Client: Which surface of the target does this binder cover?

The target is acylphosphatase: MPKLVSCDFEVFGKVQGVYFRKYTEKQATVLGLRGWCKNKSTGSVIGKIEGDETRVHQMMDWLKTTGSPKSNIVKAIFSEPKAIQDFSTRNFTIRR

The starting design is a 90-residue minibinder: EEEYRRYRMFRLRGREGEERVVLVPRRNARRFIRKIREYRRLRRRRAPRREIERIIRQIYITAYEQPPEEGNDEYEFLISYLERLAREEQ

Computed backbone of the complex, before any changes:
């Protein structure tokens, strides 16, 4: 059984108005991850990713180094990944 | 911190009191301010709706360097902010 983990994130930089949330949703879906992301009023994007430990770490790297084509990532902050027994959501969604 | 040098930060308030930080490329910052001033002038003249919609789109593109998607958060907020500005002049 693969180890399932949950991780919260916040990504800083030019990450709003540049399709960052859409590309995040697409990437998470490709990696088989669940969770959500949303714009924060201070300009960052926050969210949660849940899934296979290896895939969560791949997503963390993407959020830190890649993002959407027009984004400009300054930094990404992550909670310590925690083991989970069950998913909290059914898919990955963009929240408003 | 070096990445933020390329942007000018605007802390804006919408009609409902909602606040949002908007990062505008420094190369576009004067144009952004100028187009907001143009929006206010067009509203004072009661310009046709099409002209108002055009300048709002231009303001968005100046900040984000791409066209808005219908219904996106950033565009809806920009409209809210601009409407607040227009009301405050009366």
């Amino acid at each position: 059984m693969p180890k399932l983990v949950s991780c919260d994130f916040e990504v800083f930089g030019k990450v709003q108005g540049v399709y960052f949330r859409k590309y995040t949703e697409k990437q998470a879906t490709v990696l088989g991850l669940r969770g959500w992301c949303k714009n924060k009023s201070t300009g960052s994007v926050i969210g949660k990713i849940e899934g296979d430990e290896t895939r969560v770490h791949q997503m963390m790297d993407w959020l830190k180094t890649t993002g959407s084509p027009k984004s400009n990532i300054v930094k990404a902050i992550f909670s310590e990944p925690k083991a989970i027994q069950d998913f909290s959501t059914r898919n990955f969604t963009i929240r408003r | 911190e070096e990445e933020y040098r390329r942007y000018r930060m605007f802390r804006l308030r919408g009609r409902e009191g909602e606040e949002r930080v908007v990062l505008v490329p420094r190369r576009n910052a004067r144009r952004f301010i100028r187009k907001i001033r143009e929006y206010r002038r067009l509203r004072r003249r009661r310009a046709p709706r099409r002209e108002i919609e055009r300048i709002i789109r231009q303001i968005y593109i100046t900040a984000y360097e791409q066209p808005p998607e219908e219904g996106n958060d950033e565009y809806e907020f920009l409209i809210s902010y601009l409407e607040r500005l227009a009301r405050e002049e009366q």

Consultant: It covers a patch of strands, the loop from Q16 to Y19, and the target's basic residues R21, K22 and R96. Every structure and every effect on binding here is computed rather than measured.

Client: The first round is A63D. What does it do?

Consultant: Binder A63, in helix 3, hydrogen-bonds through its backbone to target K14. The mutation is predicted to be strongly deleterious, and the binder cannot be placed reliably. The position may lack room for a larger, charged group.

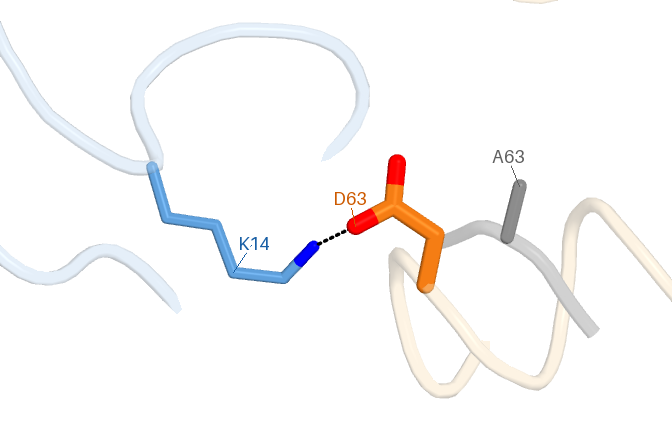
A63D beside target K14, with the old side chain gray, the new one orange and target residues blue. Only one of the repeated predictions is pictured each time, with dashes for its possible hydrogen bonds; some don't hold up in repeat predictions, and the text doesn't count them.

Client: What about G14D+D73E?

Consultant: Binder G14, in strand 1, has no stable contact, while D73 in helix 4 forms salt bridges with target R21 and R96. Predicted affinity increases, making this the parent sequence for later rounds. D14 also lacks a stable partner; E73 keeps the R21 bridge and rests against R96 without bridging it. The longer acid may fit better, but neither mutation is isolated.

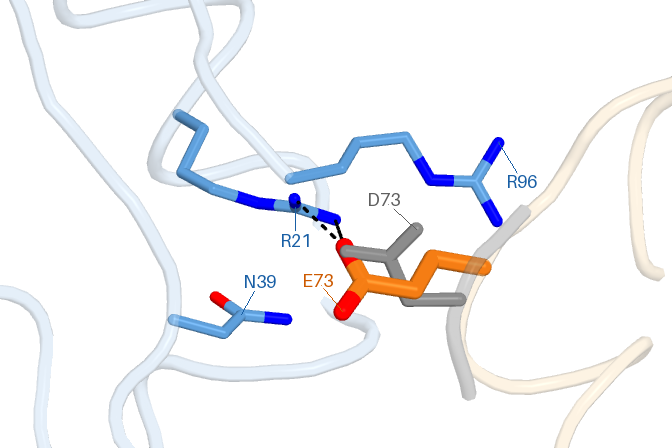
D73E with target R21, N39 and R96.

Client: And Y64F+E74F?

Consultant: Binder Y64, in helix 3, lies against target Q16 and G17. E74, in helix 4, pairs with target R21 and hydrogen-bonds to N39 and the G17 backbone. The variant comes out far behind in the prediction, with no dependable binding mode. Phenylalanine cannot replace the glutamate's polar bonds, a plausible cause, though Y64F may contribute.

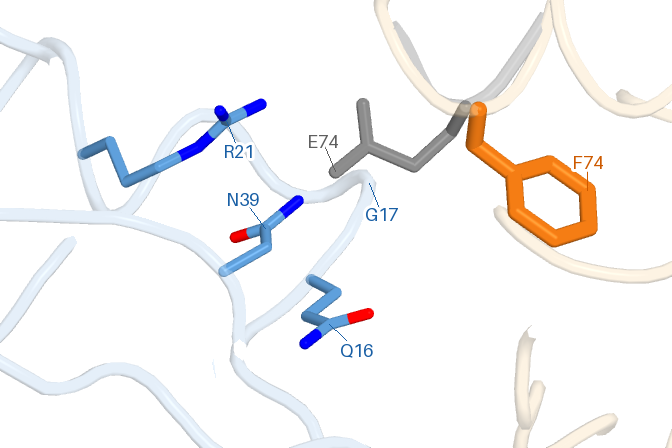
E74F overlaid on the parent's pose, with target Q16, G17, R21 and N39.

Client: How does Y4E+A63D fare?

Consultant: Binder Y4, in helix 1, touches target G13 and V74 and hydrogen-bonds to the G13 backbone; A63 has its backbone bond to target K14. The predicted effect is strongly negative, and the binder's placement is uncertain. A63D does that alone, so this says little about Y4E.

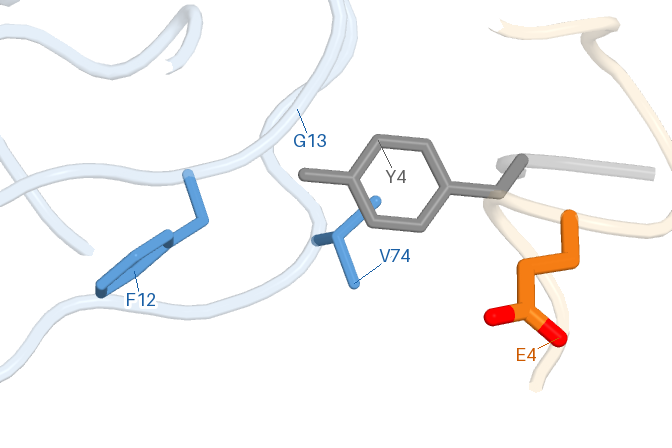
Y4E with target F12, G13 and V74.

Client: What happens with I33K+Y64F?

Consultant: Binder I33, in helix 2, makes no lasting contact, and Y64 covers target Q16 and G17. Predicted affinity decreases. F64 retains both contacts and K33 gains none, so the contacts do not explain the drop. Either the missing hydroxyl or a disturbed binder fold could matter.

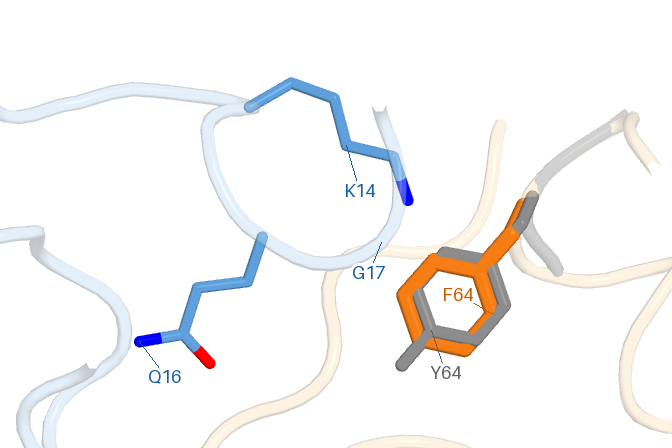
Y64F with target K14, Q16 and G17.

Client: And E69Q?

Consultant: Binder E69, in a loop, touches and hydrogen-bonds to target Y19 and forms a salt bridge with K22. The mutation is expected to hurt badly, leaving no trustworthy arrangement of the complex. Glutamine has nearly the same shape but is neutral, which suggests that the charge facing K22 matters.

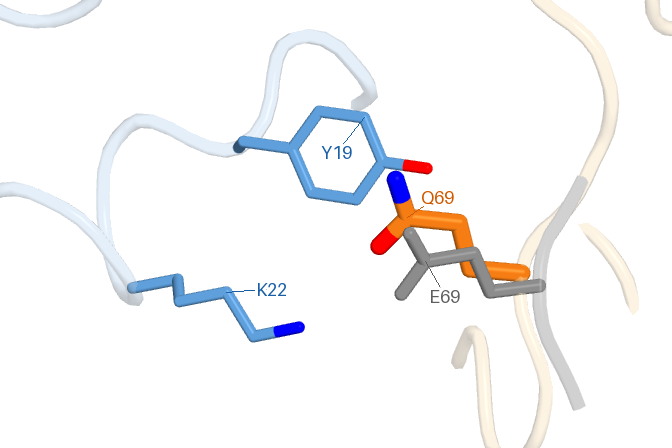
E69Q overlaid on the parent's pose, with target Y19 and K22.

Client: What does Y4E do alone?

Consultant: It replaces the binder ring that sits on target G13 and V74 and bonds to the G13 backbone. Predicted affinity decreases sharply, and no reliable pose emerges. So Y4E is damaging even without A63D, probably because glutamate offers neither a broad ring nor a hydrogen-bond donor.

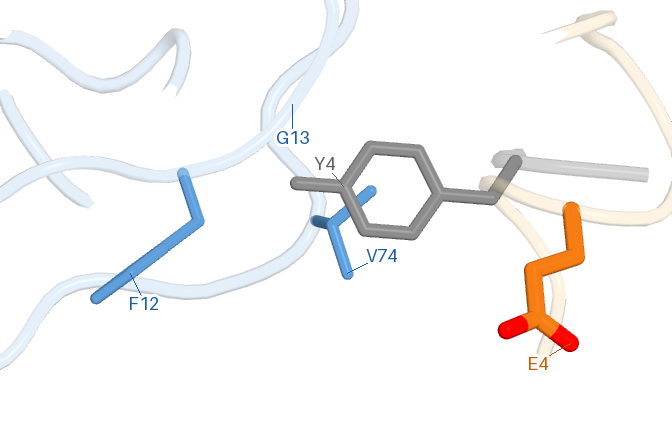
Y4E alone, beside target F12, G13 and V74.

Client: How about E73I?

Consultant: Binder E73 pairs with target R21 and leans on R96. Isoleucine is predicted to be highly deleterious, and the docking becomes uncertain. Both aspartate and glutamate support the modelled complex, so these arginines seem to need an acidic partner.

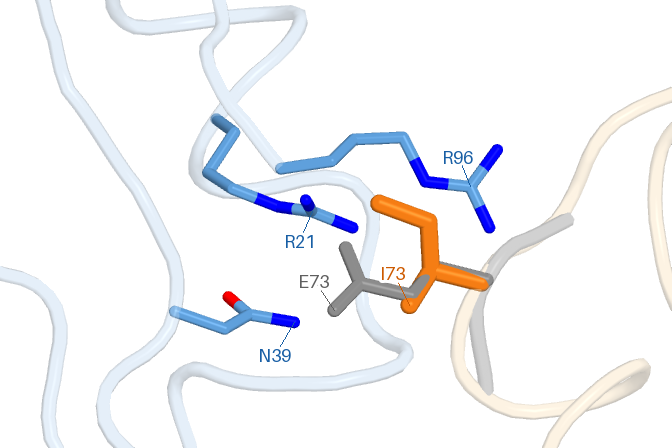
E73I overlaid on the parent's pose, with target R21, N39 and R96.

Client: And E76R?

Consultant: Binder E76, also in helix 4, forms a salt bridge with target R96. The predicted effect is large and negative. R76 puts a positive charge near R96, and binder E73 loses its contact with that residue. Repulsion probably replaces attraction, unsettling the neighboring contact too.

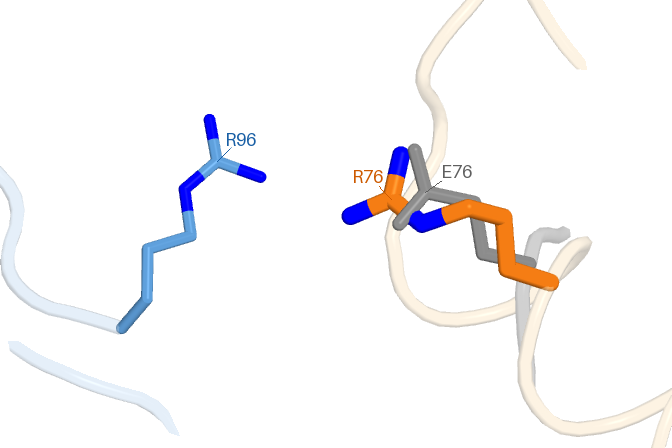
E76R with target R96.

Client: What does E3K change?

Consultant: Binder E3, in helix 1, rests against target V74. The mutation is predicted to be beneficial and joins the parent sequence. K3 keeps that contact and adds a hydrogen bond to the target's I73 backbone. Lysine can donate to a backbone carbonyl, as glutamate cannot, which may explain the gain.

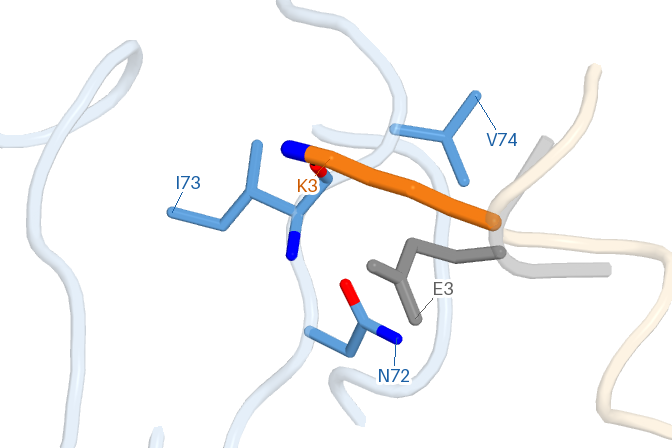
E3K with target N72, I73 and V74.

Client: And Y7F?

Consultant: Binder Y7, in strand 1, lies against target K14 and N72 and hydrogen-bonds to N72. This round comes out far behind in the prediction. F7 still touches both, but the N72 bond disappears, as does the bond from binder K3 to target I73. The hydroxyl may help position this whole end of the binder.

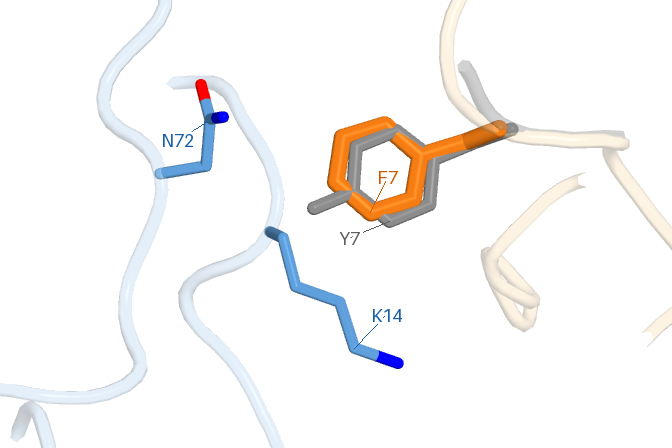
Y7F with target K14 and N72.

Client: What about E70D?

Consultant: Binder E70 is a loop residue without a stable target partner. The mutation is predicted to be neutral and is not carried forward. D70 has no partner either, so shortening the acid probably changes little.

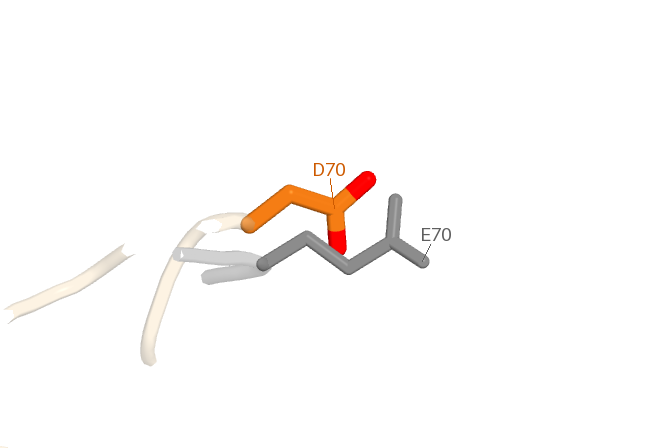
E70D, with no target residue close enough to draw.

Client: How does Q66V fare?

Consultant: Binder Q66, in the loop after helix 3, hydrogen-bonds to the target's G17 backbone and touches Y19. Predicted affinity increases greatly, and V66 enters the parent sequence. It nestles against target Y19 and K70. Binder Y60 now bonds to the G17 backbone, and the backbone of binder P67 bonds to Y19, while E69 loses its hydrogen bond to Y19. The compact, nonpolar side chain may let the loop settle into a better fit.

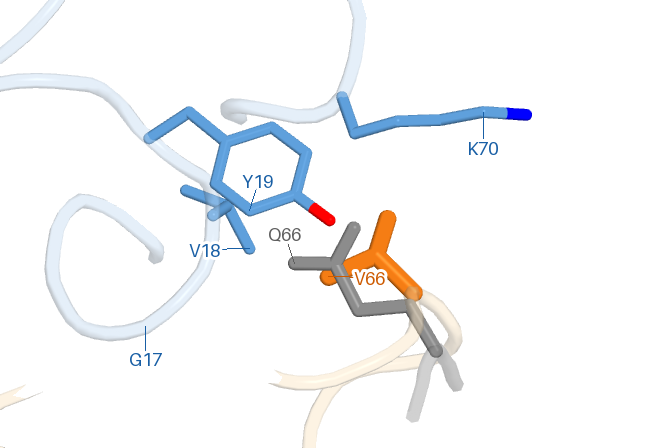
Q66V with target G17, V18, Y19 and K70.

Client: And K3E+V21Y?

Consultant: Binder K3 bonds to target I73 and touches V74. V21, in strand 2, shares a backbone-to-backbone hydrogen bond with target S41 and contacts T42. The pair is expected to hurt. E3 loses the I73 bond, while Y21 keeps the valine's contacts. Undoing E3K is a likely cause, but the effect of V21Y cannot be separated.

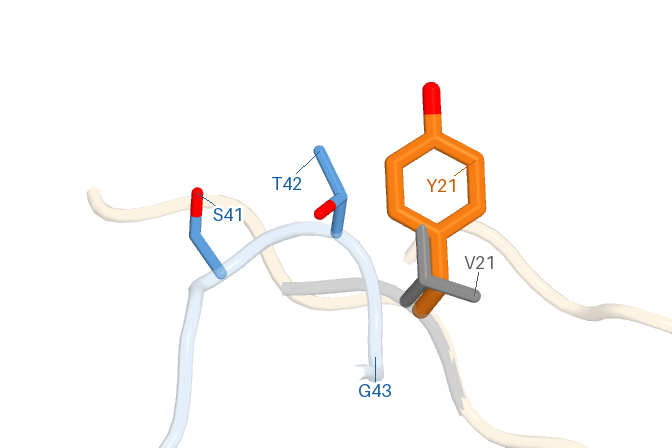
V21Y with target S41, T42 and G43.

Client: What happens with R6G+V66Q?

Consultant: Binder R6, in helix 1, only grazes target N72, and V66 sits against target Y19 and K70. The predicted effect is strongly negative. G6 has no stable contact. Q66 regains its G17 bond and binder E69 its Y19 bond, but the bonds from binder Y60 and P67 vanish. Reversing Q66V could account for this, though glycine may also weaken the helix.

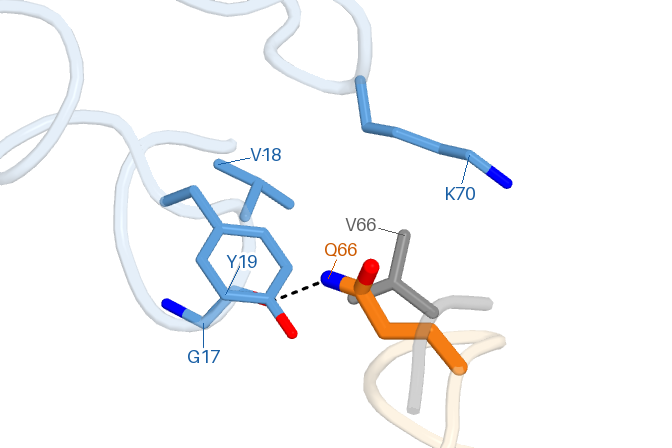
V66Q with target G17, V18, Y19 and K70.

Client: And V66L?

Consultant: The binder's valine again starts against target Y19 and K70. Leucine comes out behind in the prediction. It keeps both contacts and reaches target V18; binder Y7 also gains packing against N72, and E69 bonds to Y19 again. Yet the bonds from binder Y60 and P67 are lost. Like glutamine, leucine may be too long for the arrangement that valine allows.

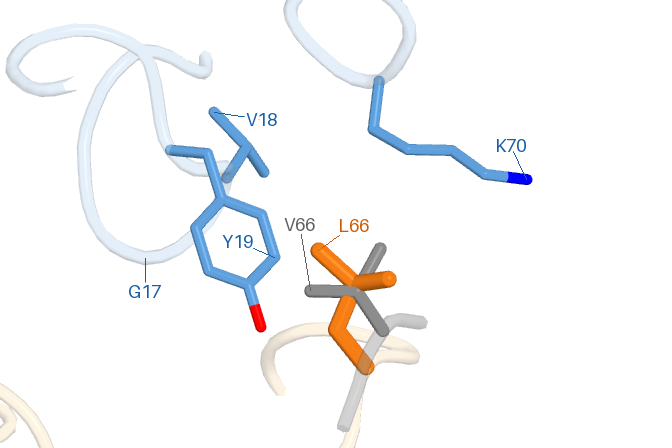
V66L with target G17, V18, Y19 and K70.

Client: Which design is best overall?

Consultant: The one carrying E3K+G14D+Q66V+D73E, which comes out far ahead of the start in the prediction.

Its sequence is: EEKYRRYRMFRLRDREGEERVVLVPRRNARRFIRKIREYRRLRRRRAPRREIERIIRQIYITAYEVPPEEGNEEYEFLISYLERLAREEQ

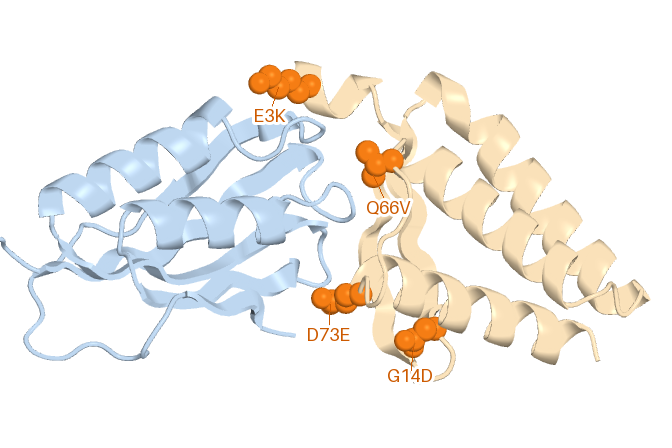
The whole final complex, with the target pale blue, the binder pale orange and side chains that differ from the start as orange spheres.

Client: So what does this target want from a binder?

Consultant: The predictions favor acids facing its basic residues: binder E69 at K22, E73 at R21, E76 at R96 and probably E74 at R21, although E74 changes only in a pair. Along the target's strands, they favor tyrosines at binder positions 4 and 7, each supplying a ring and a hydrogen bond, and lysine at 3 to reach the I73 backbone. Against target Y19, they favor compact valine at binder position 66 over glutamine or leucine.

They disfavor aspartate in place of binder A63, removing or reversing those negative charges, and giving up the Y4 side chain or Y7 hydroxyl. Even a conservative mutation can be costly in the prediction when it removes the group that meets the target.